User: The target is a rhodanese domain protein from Kangiellaceae.

Target sequence: MSTFEWQESDQVQLISPEQLKQWASQQDAPLVIDVRNEDEHKTDKQQLKFVIDESLKNIPITEFGSHINQLDPDQPIVLVCQVGQKSFNAASLLIQADFSCVYSLHGGMEALKRSEE

Starting nanobody, numbered sequentially like the target: EVQLLESGGGLVQPGGSLRLSCAASGFTFSKSLMSWVRQAPGKGPEWVSGISGLGDFIYYARSVKGRFTISRDNSKNTLYLQMNSLRAEDTAVYYCARIDLGSEYPITPLGSPYRGQGTLVTVSS

Predicted starting complex, target first:
Amino acid sequence: MSTFEWQESDQVQLISPEQLKQWASQQDAPLVIDVRNEDEHKTDKQQLKFVIDESLKNIPITEFGSHINQLDPDQPIVLVCQVGQKSFNAASLLIQADFSCVYSLHGGMEALKRSEE
Amino acid sequence: EVQLLESGGGLVQPGGSLRLSCAASGFTFSKSLMSWVRQAPGKGPEWVSGISGLGDFIYYARSVKGRFTISRDNSKNTLYLQMNSLRAEDTAVYYCARIDLGSEYPITPLGSPYRGQGTLVTVSS
Repeated sequence: MSTFEWQESDQVQLISPEQLKQWASQQDAPLVIDVRNEDEHKTDKQQLKFVIDESLKNIPITEFGSHINQLDPDQPIVLVCQVGQKSFNAASLLIQADFSCVYSLHGGMEALKRSEE
Repeated sequence: EVQLLESGGGLVQPGGSLRLSCAASGFTFSKSLMSWVRQAPGKGPEWVSGISGLGDFIYYARSVKGRFTISRDNSKNTLYLQMNSLRAEDTAVYYCARIDLGSEYPITPLGSPYRGQGTLVTVSS
């Protein structure tokens, strides 16, 4: 029905679960990065099924810094963690690296799970 | 105990160069994301540059790209910042900081509990 209208910013932006689901369904869908460890990602990967495989990455927070060179700084990115704090920290690092469009999922996977109940 | 000690600051003319060093101890340096932060008199702090533990990712603030080079020597637990083509706007106290992405608190330039006392760089004609 509506479209999510993302914007560039030199600061981390917050996105709600409903906004993320809308954006992921659009032609301009973001890259979604889950910064939880592999086991956490696998345990509830079904919660992220609305993101197509090509637009979903799991990069654990402990190794996040060494993967940044593999990311396009001009593409929109949404970071996700369990409750939103670690993804906000990772997003802040991307902003420091001059990424132009960086969001963190407000409330993390916990908020996403509540939106599906 | 985590300790970070910056050195190498001083007075330099515009167009000049300085090399900053940061001696690190009390943590596994080679596994740590490290950064330089600066704060000019009367201004908010800003990120200058950062480098991953193995040095395979490096970033710079737009204002210093092409002029500054961050590096690390993991065998000496030392972080460096080579500053070339210095400008008056680079005048600031420069801090070495360890970035903890897993922190329960937001990462901000001077909000990290793991930063040094700073070293003053003054660029003046």

Advisor: All structures and binding effects discussed here are computed, not measured.

User: What happens with serine in place of the binder's Ile107 and valine in place of Pro113, both in CDR3?

Advisor: Ile107 rests against target Asn89 and makes a backbone hydrogen bond to it, while Pro113 has no stable target contact. Predicted binding is greatly reduced, and the variant cannot be placed reliably on the target. Lost isoleucine packing may contribute, but the two mutations cannot be separated.

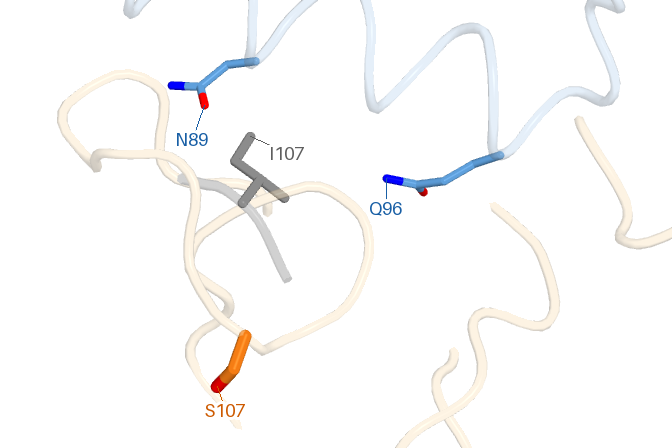
Serine in place of Ile107, overlaid on the earlier pose near target Asn89 and Gln96, with the old side chain gray, the new one orange and target residues blue. The close-ups each come from a single predicted structure, whose polar contacts are dashed; the text counts only contacts that most of the models share.

User: And isoleucine in place of Leu33, in CDR1?

Advisor: Leu33 lies against target Leu93. Predicted binding is essentially unchanged, so the start remains the running best. Ile33 only grazes target Gly65 and Leu93, but its similar size and hydrophobicity probably make it an adequate substitute.

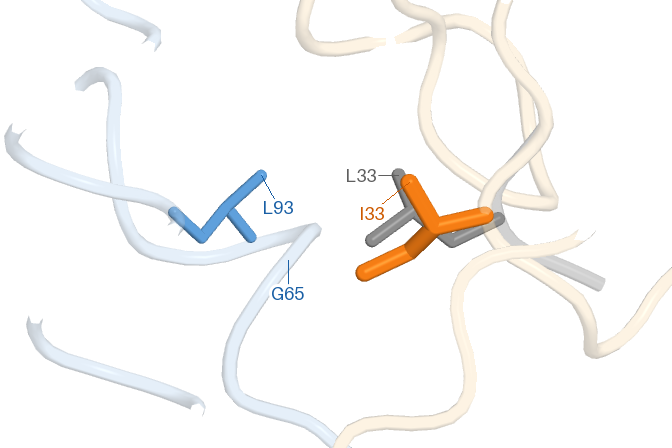
Isoleucine in place of Leu33, with target Gly65 and Leu93.

User: What about arginine in place of Ser52, in CDR2, with phenylalanine in place of Ser103, in CDR3?

Advisor: Ser52 brushes target Gly65, and Ser103 forms a backbone hydrogen bond to target Asn89. The modelled interface deteriorates sharply, leaving no dependable pose. Both mutations replace small side chains with large ones, so crowding at either site is plausible.

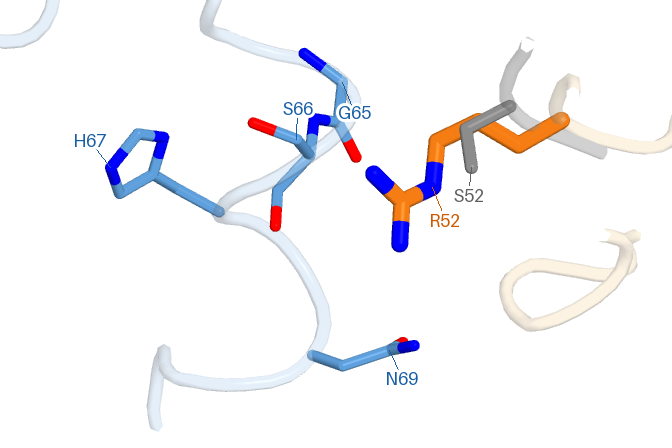
Arginine in place of Ser52, with target Gly65, Ser66, His67 and Asn69.

User: How does CDR2 respond to aspartate in place of Leu54 and serine in place of Asp56?

Advisor: Leu54 has no consistent target contact, while Asp56 leans on target Ser66 and makes a backbone hydrogen bond to target Asn69. Predicted binding is improved, and this variant becomes the running best. Asp54 lightly touches Ser66, and Ser56 keeps the bond to Asn69. Binder Tyr105 gains a backbone hydrogen bond to Asn89 and binder Pro106 meets target Gln85, though binder Phe57 leaves target Gly65. A polar residue may suit the largely unengaged position 54, but neither mutation can be credited alone.

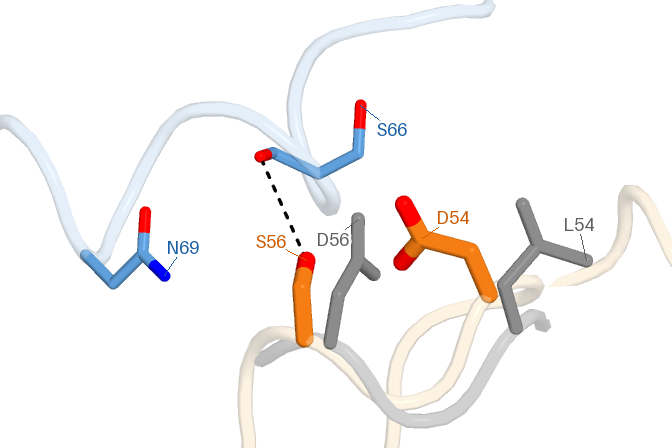
Serine in place of Asp56 and aspartate in place of Leu54, with target Ser66 and Asn69.

User: On that background, what does proline in place of Gly102 do?

Advisor: This CDR3 glycine makes only faint contact with target Ile61 and Lys86. The result is a large predicted loss, with no reliable binding arrangement. Proline's ring restricts the backbone and removes its amide hydrogen, which may disrupt the loop's shape.

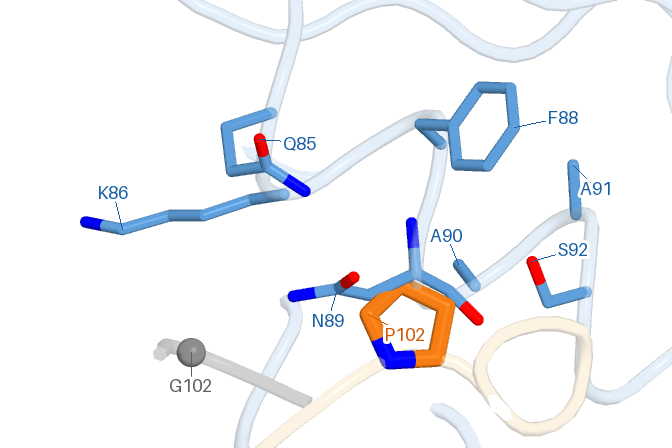
Proline in place of Gly102, overlaid on the earlier pose near target Gln85, Lys86 and Asn89.

User: And tryptophan in place of Leu101, together with leucine in place of Tyr105?

Advisor: Leu101 nestles among target Ile61, Phe64, Asn89 and Leu93, and both CDR3 residues make backbone hydrogen bonds to Asn89. Predicted binding falls steeply, and the variant's placement is uncertain. Tryptophan may be too large for that mostly hydrophobic patch, although the mutation at 105 could also matter.

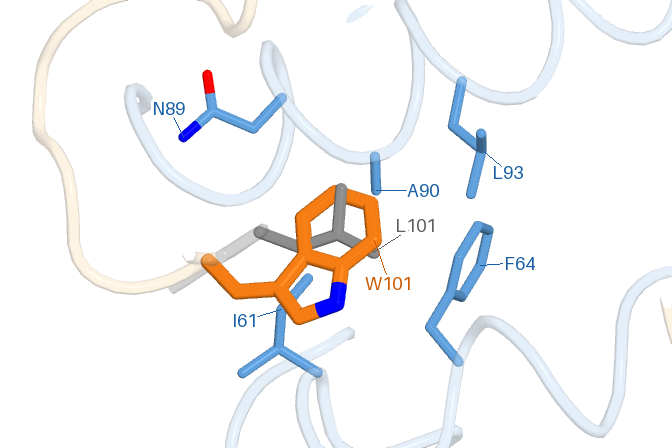
Tryptophan in place of Leu101, overlaid on the earlier pose near target Ile61, Phe64, Asn89 and Leu93.

User: What about aspartate in place of Gly102?

Advisor: The glycine, again, just skims target Ile61 and Lys86. The modelled interface improves, and Asp102 joins the running best. It packs against both residues and forms a salt bridge with Lys86. The side chain probably fills space that glycine leaves empty, without proline's backbone constraint.

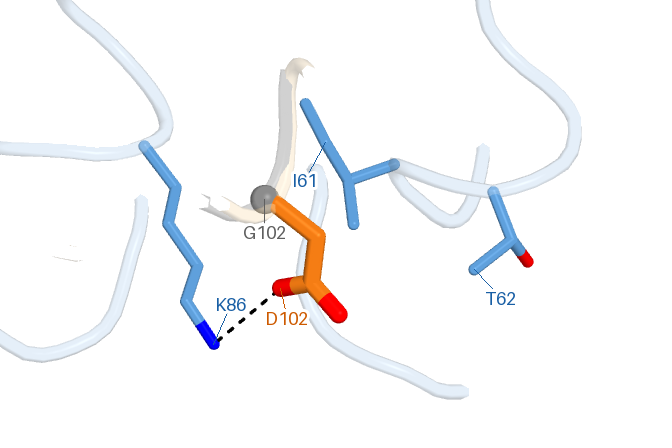
Aspartate in place of Gly102, with target Ile61, Thr62 and Lys86.

User: How does tyrosine in place of Leu33 fare?

Advisor: Leu33 still sits against target Leu93. Predicted binding is strongly reduced. Tyr33 keeps that contact, but binder Tyr59 loses its own packing against Leu93, suggesting that the larger ring crowds it away.

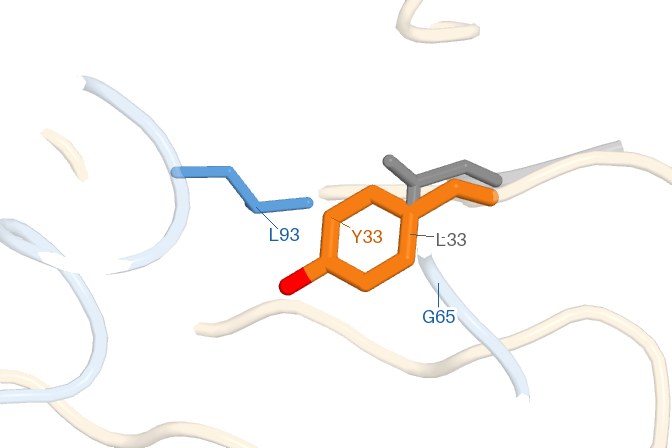
Tyrosine in place of Leu33, with target Gly65 and Leu93.

User: And aspartate in place of Glu104, in CDR3?

Advisor: Glu104 scarcely reaches target Gln85. Predicted binding stays about level, so the running best keeps glutamate. Asp104 brushes target Gln85 and Lys86. Shortening a peripheral side chain while preserving its charge probably disturbs little.

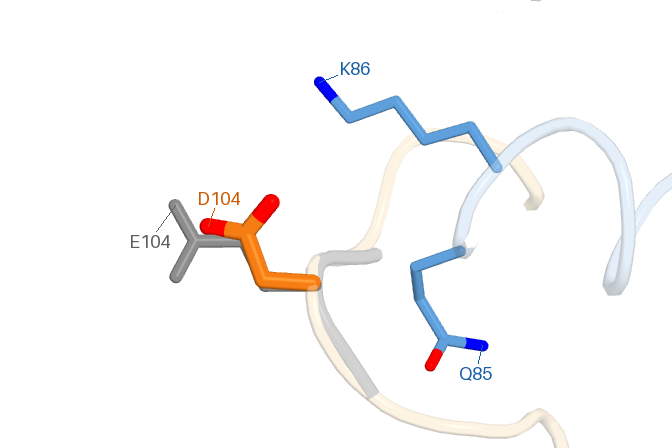
Aspartate in place of Glu104, with target Gln85 and Lys86.

User: What comes of isoleucine in place of Leu33 combined with glutamine in place of Asp102?

Advisor: Leu33 contacts target Leu93, while Asp102 lies against target Ile61 and Lys86, forming a salt bridge with the lysine. The pair brings a predicted gain, and both mutations enter the running best. Ile33 now rests on target Gly65, and Gln102 keeps the packing without the salt bridge. Binder Tyr59 gains a hydrogen bond to target Gln96. Meanwhile, binder Tyr105 and Ile107 lose their backbone bonds to target Asn89, and Pro106 eases away from target Gln85. Packing may therefore matter more than charge at 102. Ile33 alone makes little difference in the starting design, but that background differs, so the credit remains uncertain.

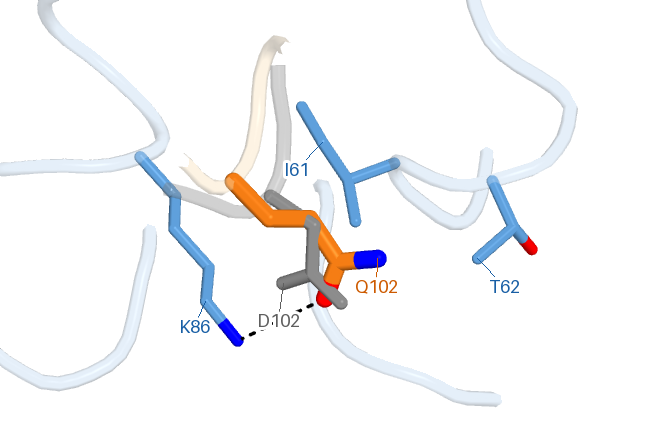
Glutamine in place of Asp102, with target Ile61, Thr62 and Lys86.

User: What about tyrosine in place of Glu104 and serine in place of Ile107?

Advisor: Glu104 grazes target Gln85, and Ile107 presses against target Asn89. The modelled interface deteriorates badly. Tyr104 makes only slight contact with Asn89, Ser107 has no lasting target contact, and binder Ser103 loses its backbone bond to Asn89. Together, the mutations seem to loosen CDR3 around that asparagine.

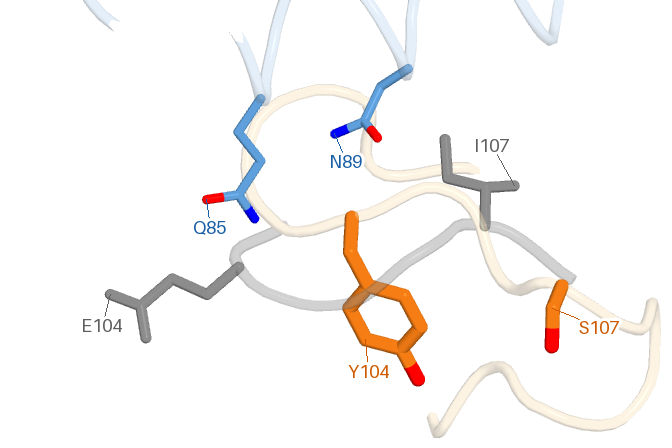
Serine in place of Ile107 and tyrosine in place of Glu104, with the old binder overlaid on the new pose near target Gln85 and Asn89.

User: And phenylalanine in place of Ser103, paired with serine in place of Ile107?

Advisor: Both original residues engage target Asn89, Ser103 through a backbone hydrogen bond and Ile107 through packing. A large predicted loss follows. Phe103 merely skims Asn89, and Ser107 disengages. Binder Gln102 shifts from target Ile61 and Lys86 to Thr62, and binder Tyr59 loses its bond to target Gln96, although binder Tyr105 settles against target Asn89 and Ser92. The loop appears to fit less well, with neither mutation's share isolated.

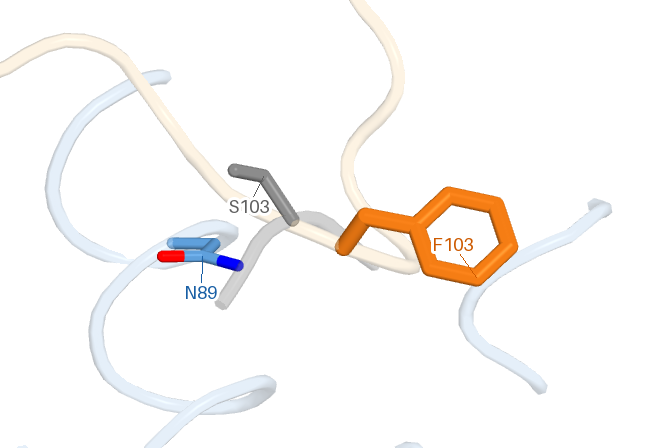
Phenylalanine in place of Ser103, with target Asn89.

User: What does asparagine in place of Tyr59 do?

Advisor: This CDR2 tyrosine spans target Leu93, Gln96 and Ala97 and hydrogen-bonds to Gln96. Predicted binding is much reduced. Asn59 hardly reaches Gln96 and Ala97, and a restored backbone bond from binder Ile107 to target Asn89 does not compensate. Asparagine can form hydrogen bonds, but it likely lacks the reach and broad surface to cover this stretch of helix.

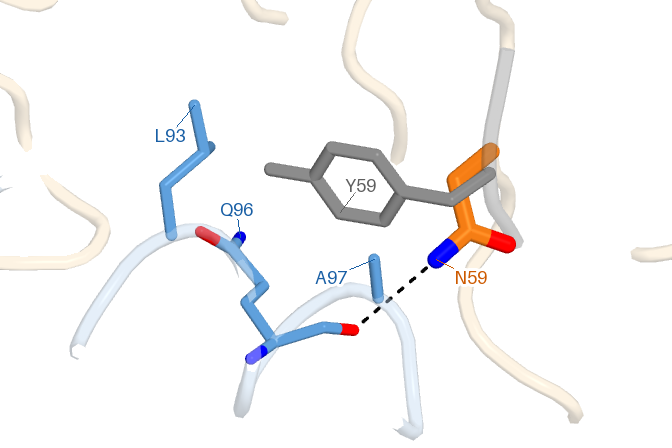
Asparagine in place of Tyr59, with target Leu93, Gln96 and Ala97.

User: How about tyrosine in place of Asp54 and serine in place of Pro106?

Advisor: Asp54 lightly touches target Ser66, as Pro106 does target Gln85 and Asn89. The predicted loss is large. Tyr54 finds no stable contact, while Ser106 meets target Phe88 and binder Ile107 gains backbone bonds to target Asn89 and Ser92. In CDR2, Ser52 comes off target Gly65, and Ser56 loses a hydrogen bond to the backbone of target Ser66. A loosened CDR2 or a more flexible CDR3 could be responsible, but these mixed contact changes do not explain the size of the loss.

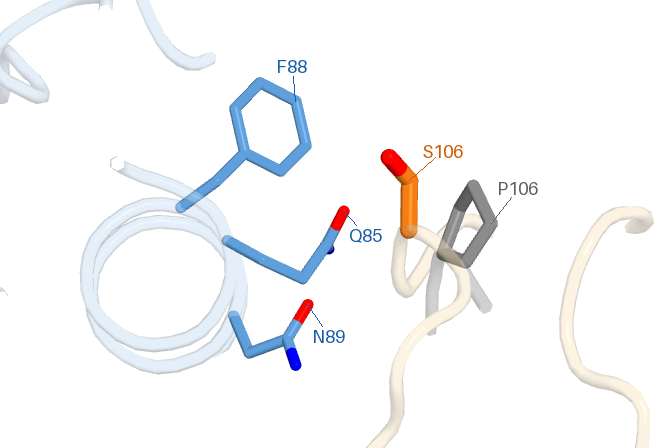
Serine in place of Pro106, with target Gln85, Phe88 and Asn89.

User: And leucine in place of Ser56, with tryptophan in place of Leu101?

Advisor: Ser56 hydrogen-bonds to the backbone of target Ser66 and, through its own backbone, to target Asn69. Leu101 sits among target Ile61, Phe64, Asn89 and Leu93, with a backbone bond to Asn89. Predicted binding drops severely, and no trustworthy pose emerges. Both variants carrying Trp101 fare poorly, which fits crowding there, but each has a second mutation, and Leu56 also gives up serine's hydroxyl.

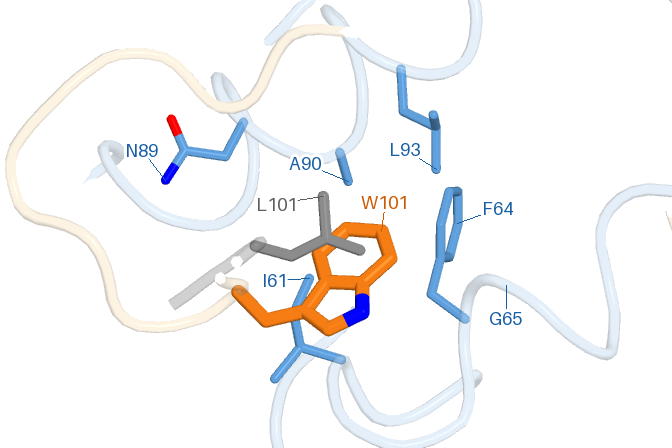
Tryptophan in place of Leu101, overlaid on the earlier pose near target Ile61, Phe64, Gly65, Asn89 and Leu93.

User: Which design is best overall, and what does this target want from a binder?

Advisor: The best design carries Ile33, Asp54, Ser56 and Gln102. Its modelled interface is confident, and its predicted binding is greatly improved over the start.

Its sequence: EVQLLESGGGLVQPGGSLRLSCAASGFTFSKSIMSWVRQAPGKGPEWVSGISGDGSFIYYARSVKGRFTISRDNSKNTLYLQMNSLRAEDTAVYYCARIDLQSEYPITPLGSPYRGQGTLVTVSS

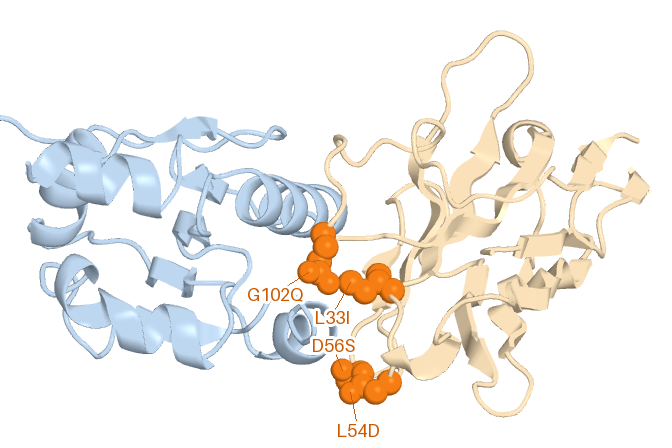
The whole final complex, with the target pale blue, the binder pale orange and side chains that differ from the start as orange spheres.

The predictions favor hydrophobic packing against the target's helices, supported by hydrogen bonds. Binder position 59 suits tyrosine, whose ring covers target Leu93, Gln96 and Ala97. Alongside it, binder Trp47 meets Gln96 and binder Phe57 meets target Ile68, Asn69 and Ala97, though no variant tests those two.

In CDR3, they favor leucine at 101 against target Ile61, Phe64 and Leu93, with a small serine at 103 and a hydrophobic isoleucine at 107 holding target Asn89. Position 102 suits a side chain such as glutamine or aspartate that reaches target Ile61 and Lys86, and a salt bridge appears optional. Near target Gly65, Ser66 and Asn69, the favored binder has a medium aliphatic residue at 33, serines at 52 and 56, and aspartate at 54.

The predictions argue against tyrosine at 33, asparagine at 59 and proline at 102. On the weaker evidence of paired mutations, they also discourage added bulk at 52, 56, 101 and 103, and trimming Ile107 to serine.